The target is a toxin from Sphingomonas, or possibly one domain of it: MRQLTILPDARDDLRAIEHYSIQEFGVAVADEYMNRIERALDRLLDYPESGPLYPGIRPPVRYLSVGSHHLFYDFDGQRITVARILHQATVPDDWL

The starting design is a 68-residue minibinder: QNLSYTEEDERRYQAAYGNPELAEEVLRRLARKGFAFTVRYFARQAKRQGVPPEDVARYQALIAELLA

The site on the target is mostly helical. It includes a nonpolar patch formed by Leu14, Met34, Ile37 and Leu41, together with the strand residues Leu4 and Ile6. Its charged residues include the basic Arg11 and Arg15 and the acidic Asp12, Glu18, Glu38 and Asp42. The binder's third helix covers the nonpolar patch and reaches the acidic residues around it, while its first helix and two loops gather around the arginines.

All structures and binding effects described here are computed by a model, not measured. Each design is made from, and compared with, the best one so far, called the working design, and its mutations are carried forward only if it improves on that design. Mutations always refer to the binder.

The first design carries p.Phe35Tyr, in the loop before the third helix, where Phe35 lies against the target's Arg11 and Arg15. With this mutation in place, predicted binding is far weaker than for the starting design. The model finds no reliable placement for the binder. Tyrosine adds only a hydroxyl, so the position may have little tolerance for extra length or polarity.

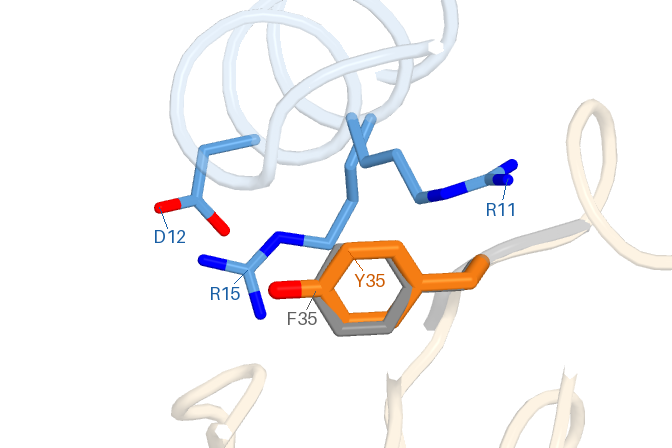
The p.Phe35Tyr variant laid onto the earlier design's pose near target Arg11, Asp12 and Arg15, with the old side chain gray, the new one orange and target residues blue. Here and below, any dashes link polar atoms that lie close in one sampled model; the description keeps to bonds found in a majority of the models.

In the third helix, p.Thr38Ser replaces a threonine that both rests against the target's Arg11 and hydrogen bonds to it. With it applied, binding is predicted to be enhanced, and this becomes the working design. Ser38 keeps the hydrogen bond but gives up the packing, and the binder's Tyr41 loses touch with target Leu4. These losses do not explain the gain, although a hydroxyl without the neighboring methyl may fit more easily beside the arginine.

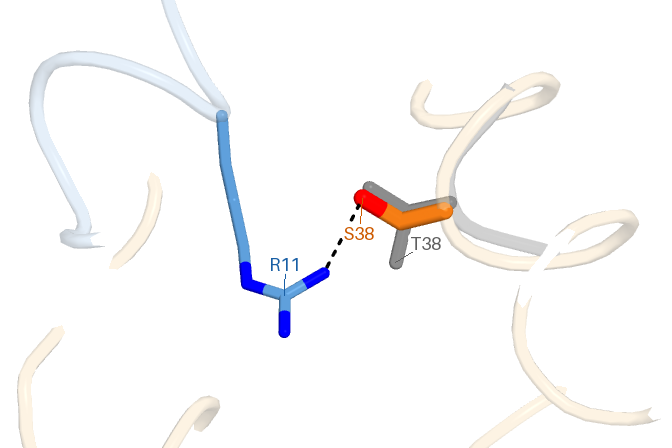
The p.Thr38Ser mutation beside target Arg11.

Two mutations in the same helix come together in p.Ala36Arg + p.Tyr41Phe. Ala36 only grazes the target's Glu18, whereas Tyr41 sits against target Ile6, Glu38 and Leu41. Owing to the pair, the modelled complex strengthens, and both mutations join Ser38 in the working design. Arg36 lies along Glu18 and forms a salt bridge with it, while Phe41 keeps the tyrosine's packing partners and regains target Leu4. A positive charge beside an acid and a plain ring on a largely nonpolar surface are both plausible benefits, but their contributions cannot be separated.

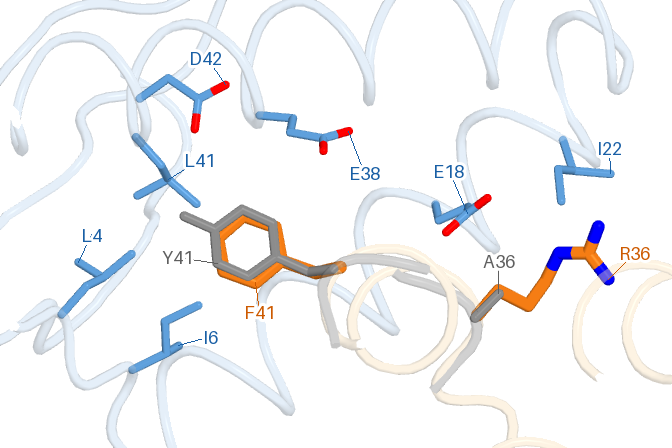
The p.Ala36Arg + p.Tyr41Phe mutations with target Leu4, Ile6, Glu18, Ile22, Glu38, Leu41 and Asp42.

The binder's N-terminal loop is altered by p.Tyr5Ile + p.Thr6Gln. Tyr5 rests on the target's Pro8 and Arg11, hydrogen bonds to Arg11 and makes a backbone hydrogen bond with Asp12; Thr6 has no persistent contact. With both in place, computed binding is much weaker than for the working design, and no dependable complex emerges. Losing the tyrosine's ring and hydroxyl is the likelier cause, though an effect of Gln6 on the loop cannot be excluded.

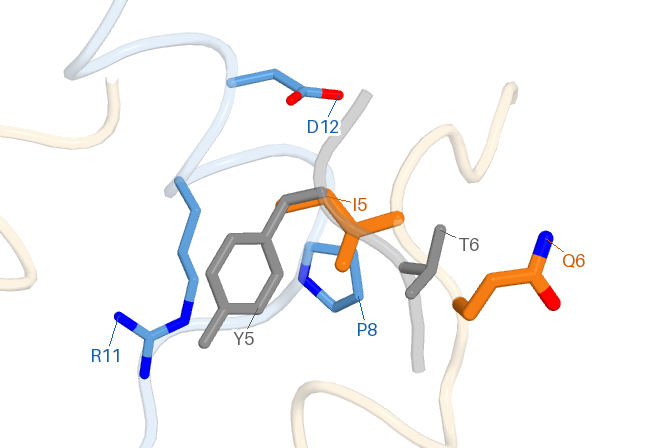
The p.Tyr5Ile + p.Thr6Gln mutations near target Pro8, Arg11 and Asp12.

In p.Tyr5Ile + p.Arg48Met, the same replacement of Tyr5 is combined with one at Arg48, which touches the target's Leu45 from the third helix. With these applied, predicted binding is greatly reduced, and the binder's position is again uncertain. Methionine could in principle suit a leucine neighbor, so suspicion falls on the isoleucine shared with the previous design, although neither design isolates it.

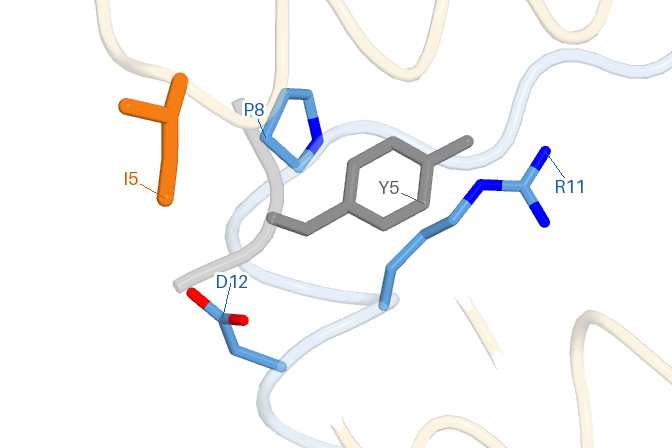
The p.Tyr5Ile mutation near target Pro8, Arg11 and Asp12, with the variant laid onto the earlier design's pose.

The single mutation p.Tyr5Lys puts a flexible, charged chain in place of the ring that meets the target's Pro8 and Arg11. Owing to it, the predicted complex weakens sharply, and the model cannot settle on a binding mode. Here a change at position 5 is sufficient by itself. As with isoleucine, the flat aromatic surface is gone, and lysine may also be repelled by Arg11.

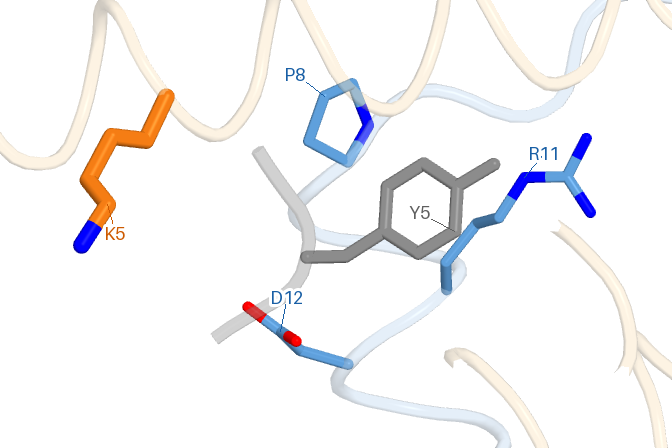
The p.Tyr5Lys variant laid onto the earlier design's pose near target Pro8, Arg11 and Asp12.

With p.Phe35Met, a flexible nonpolar side chain replaces the binder's ring against target Arg11 and Arg15. Modelled binding is far weaker than for the working design. Met35 still touches both arginines, and the binder's Arg48 even gains a salt bridge to target Asp46, so the contacts alone do not account for the drop. The shape of the phenyl ring, or its ability to interact with positive charges, may be what matters.

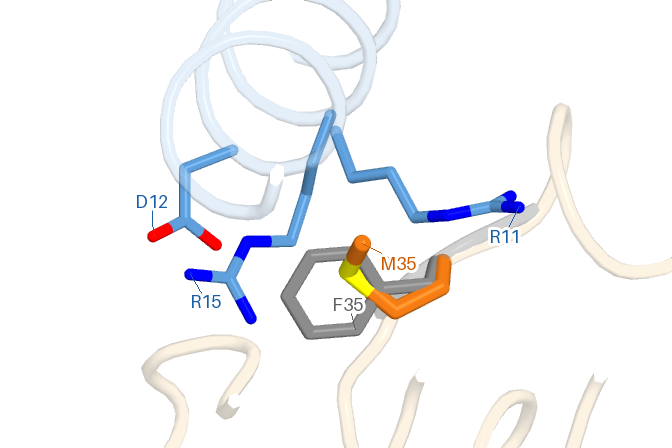
The p.Phe35Met mutation with target Arg11, Asp12 and Arg15.

The combination p.Tyr5Met + p.Phe37Ala changes both the tyrosine beside target Pro8 and Arg11 and a phenylalanine of the third helix. Phe37 nestles among the target's Leu14, Met34, Ile37, Glu38 and Leu41, and makes a backbone hydrogen bond with Glu18. With the pair applied, binding is expected to be severely reduced. No trustworthy arrangement is found. Alanine would leave much of the nonpolar patch uncovered and methionine lacks the tyrosine's ring and hydroxyl, so either could be responsible.

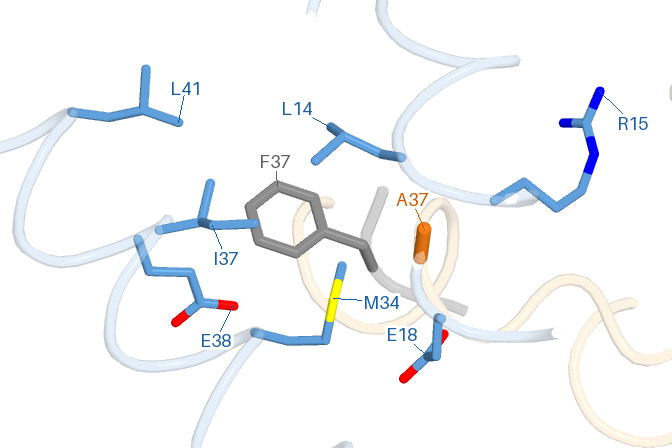
The p.Phe37Ala mutation with target Leu14, Arg15, Glu18, Met34, Ile37, Glu38 and Leu41.

In the binder's first helix, p.Glu10Leu replaces a glutamate that forms a salt bridge with the target's Arg11. Owing to this mutation, the computed complex weakens greatly, leaving the binder without a well-defined position. Leucine cannot pair with a charge, which suggests that an arginine so enclosed by binder side chains needs an acidic partner.

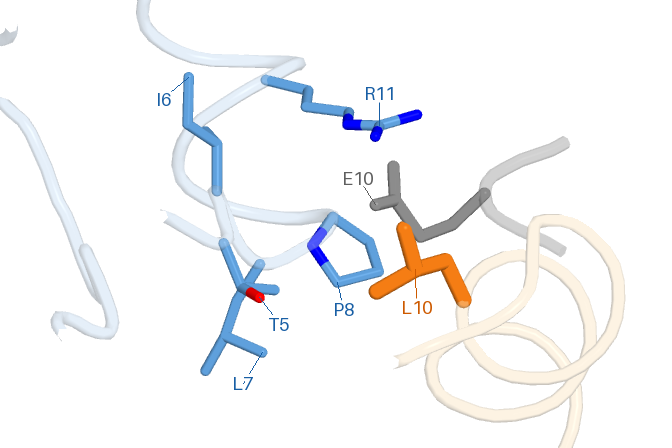
The p.Glu10Leu mutation near target Thr5, Ile6, Leu7, Pro8 and Arg11.

Near the N-terminus, p.Leu3Trp enlarges a loop residue whose contact is a backbone hydrogen bond with the target's Arg15. With it in place, predicted binding is about the same as for the working design, which is retained. Trp3 only brushes target Asp12 and Arg15, and the binder's Arg44 loses its salt bridge to target Asp42. The side chain at position 3 probably contributes little.

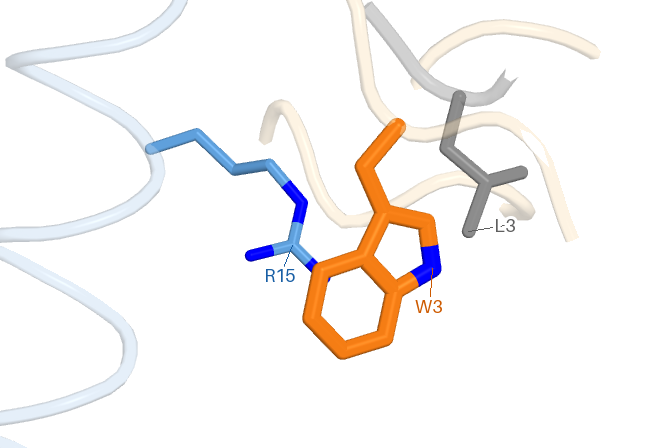
The p.Leu3Trp mutation beside target Arg15.

The mutation p.Phe35Glu introduces an acid where the binder's ring meets target Arg11 and Arg15. With it applied, modelled binding is strongly reduced. Glu35 touches Arg15 and forms a salt bridge with it, but leaves Arg11 and approaches the like charge of target Asp12. The binder's Tyr5 also loses its hydrogen bond to Arg11. New polar links from binder Arg36, Arg40 and Arg44 to target Asp31, Glu38 and Asn35, respectively, do not compensate. Together with the tyrosine and methionine results, this suggests that a close fit of the phenyl ring matters more than charge pairing here.

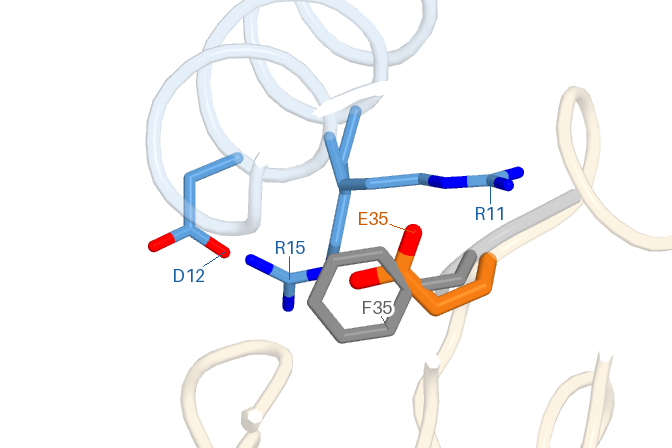
The p.Phe35Glu mutation with target Arg11, Asp12 and Arg15.

In p.Tyr5Thr + p.Gln14Leu, the tyrosine contacting target Pro8, Arg11 and Asp12 changes along with Gln14, a first-helix residue that only skims Arg11. Owing to the two mutations, the predicted complex weakens substantially. Thr5 retains only the packing against Arg11, and Leu14 of the binder makes marginal contact with target Leu4 and Thr5. The binder's Ser4 and Gln45 gain hydrogen bonds to target Asp12 and Asp42, and its Glu10 reaches target Thr5. The missing ring is a likely cause, consistent with the other position 5 variants, but the leucine may contribute.

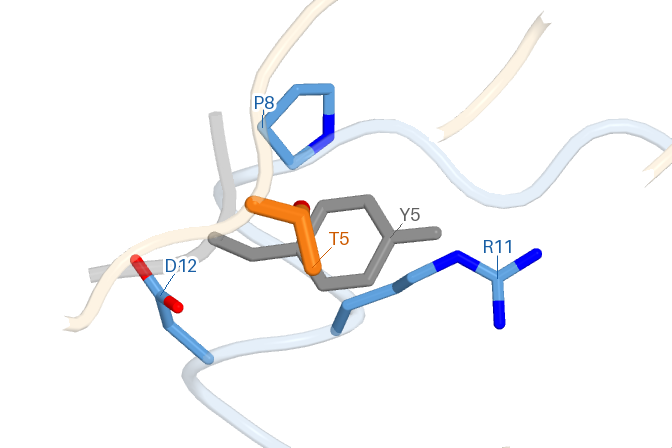
The p.Tyr5Thr mutation near target Pro8, Arg11 and Asp12.

The mutation p.Leu3Phe places a phenyl ring on the residue that makes a backbone hydrogen bond with target Arg15. With it in place, computed binding roughly matches that of the working design, so Leu3 stays. Phe3 lies against Arg15 instead of making the hydrogen bond. As with tryptophan, this peripheral position seems to accept a large ring without benefiting from it.

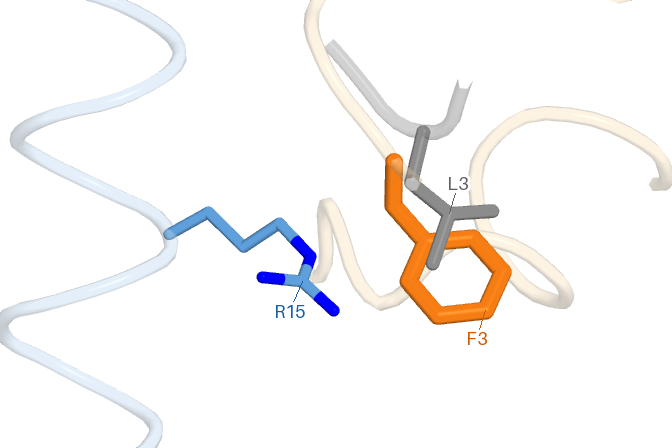
The p.Leu3Phe mutation beside target Arg15.

With p.Phe37Val, a small branched side chain replaces the ring spanning the target's nonpolar patch from Leu14 to Leu41. Binding is predicted to be greatly reduced. Val37 touches target Leu14, Glu18, Met34 and Glu38 but no longer reaches Ile37 or Leu41, and the backbone hydrogen bond is lost. Nearby, binder Arg40, Arg44 and Gln45 gain polar links to target Glu38, Asn35 and Asp42, while Arg44 loses its salt bridge to Asp42. Nonpolar character is apparently insufficient without the size to fill the patch.

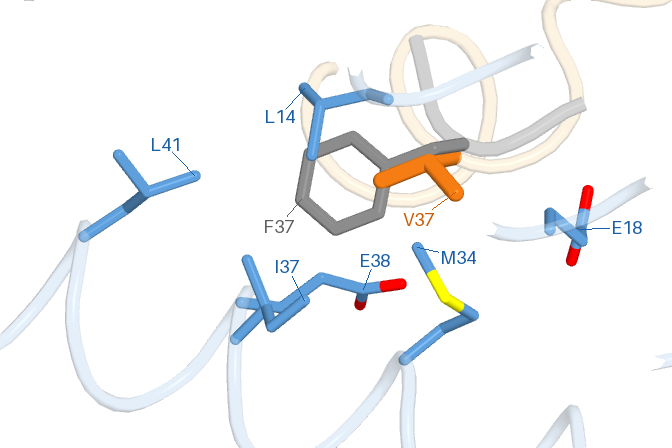
The p.Phe37Val mutation with target Leu14, Glu18, Met34, Ile37, Glu38 and Leu41.

The pair p.Phe37Met + p.Ser38Ala changes that same ring and the adjacent serine, which hydrogen bonds to target Arg11. Owing to these mutations, the modelled complex weakens drastically, and the binder cannot be placed with confidence. Methionine may fill the patch less well than a rigid ring, and alanine has no hydroxyl to offer; the result does not distinguish the two effects.

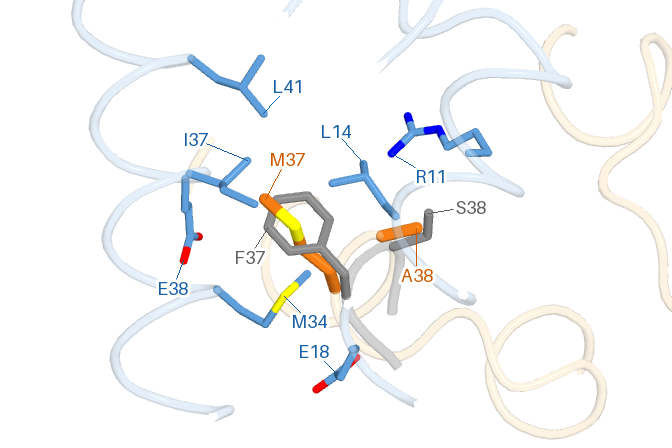
The p.Phe37Met + p.Ser38Ala mutations with target Arg11, Leu14, Glu18, Met34, Ile37, Glu38 and Leu41.

In p.Glu10Tyr + p.Phe37Asp, both the salt-bridge partner of target Arg11 and the ring on the nonpolar patch are replaced. With these in place, expected binding is far weaker than for the working design, and no credible bound structure results. Tyrosine cannot supply the negative charge, while aspartate would put one on a hydrophobic surface flanked by target Glu18 and Glu38. Other single mutations at each position are already damaging in the model, so both may contribute.

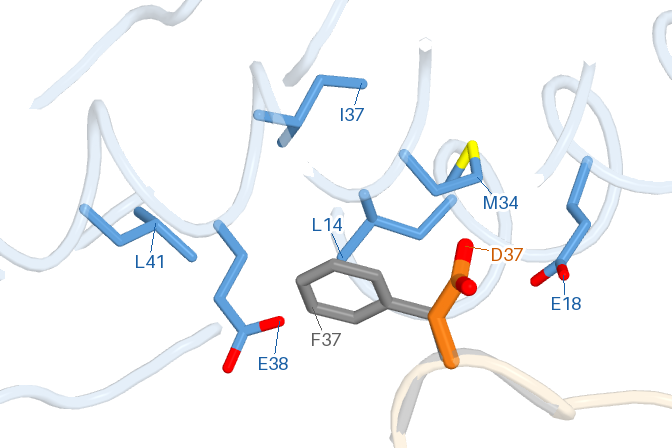
The p.Phe37Asp mutation near target Leu14, Glu18, Met34, Ile37, Glu38 and Leu41, with the variant laid onto the earlier design's pose.

The mutation p.Ser38Gln lengthens the polar side chain that hydrogen bonds to target Arg11. With it applied, predicted binding is sharply reduced. Gln38 leans against Arg11 without making that bond; the binder's Tyr5 also loses its hydrogen bond to Arg11, and its Phe37 loses contact with target Ile37. Given that serine also outperforms threonine, the space probably suits a small hydroxyl-bearing residue, with extra bulk disturbing the neighbors.

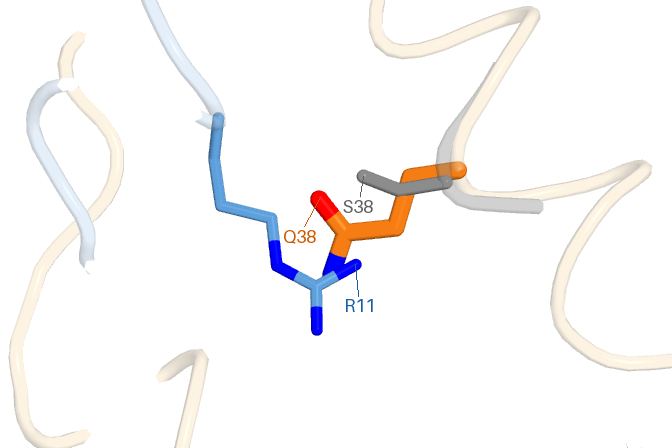
The p.Ser38Gln mutation beside target Arg11.

The best design overall carries p.Ala36Arg + p.Thr38Ser + p.Tyr41Phe. It is predicted to bind far better than the starting design, and its interface is modelled with confidence.

Its sequence is: QNLSYTEEDERRYQAAYGNPELAEEVLRRLARKGFRFSVRFFARQAKRQGVPPEDVARYQALIAELLA

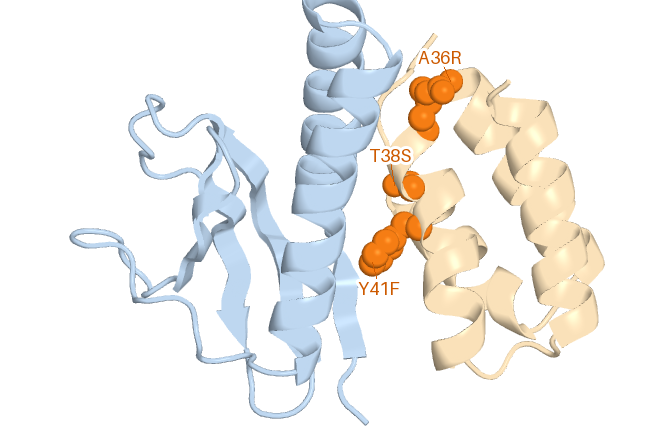
The whole final complex, with the target pale blue, the binder pale orange and the side chains that differ from the start shown as orange spheres.

The predictions favor a binder that surrounds the target's Arg11 and fills the neighboring nonpolar patch. Around the arginine, they call for tyrosine at binder position 5, an acid at 10, phenylalanine at 35 and a small hydroxyl, preferably serine, at 38. On the patch, they call for a large nonpolar ring at 37. Phenylalanine at 41 and arginine at 36, the latter facing target Glu18, are favored as a pair. The binder's Arg40 and Arg44 also meet the target's acidic residues, although their importance is untested, and position 3 tolerates large aromatic side chains without gain. The changes to avoid are removing the rings at 5, 35 or 37, adding a hydroxyl at 35, neutralizing position 10 and enlarging position 38. In these predictions, extra salt bridges and hydrogen bonds elsewhere do not make up for a lost aromatic contact.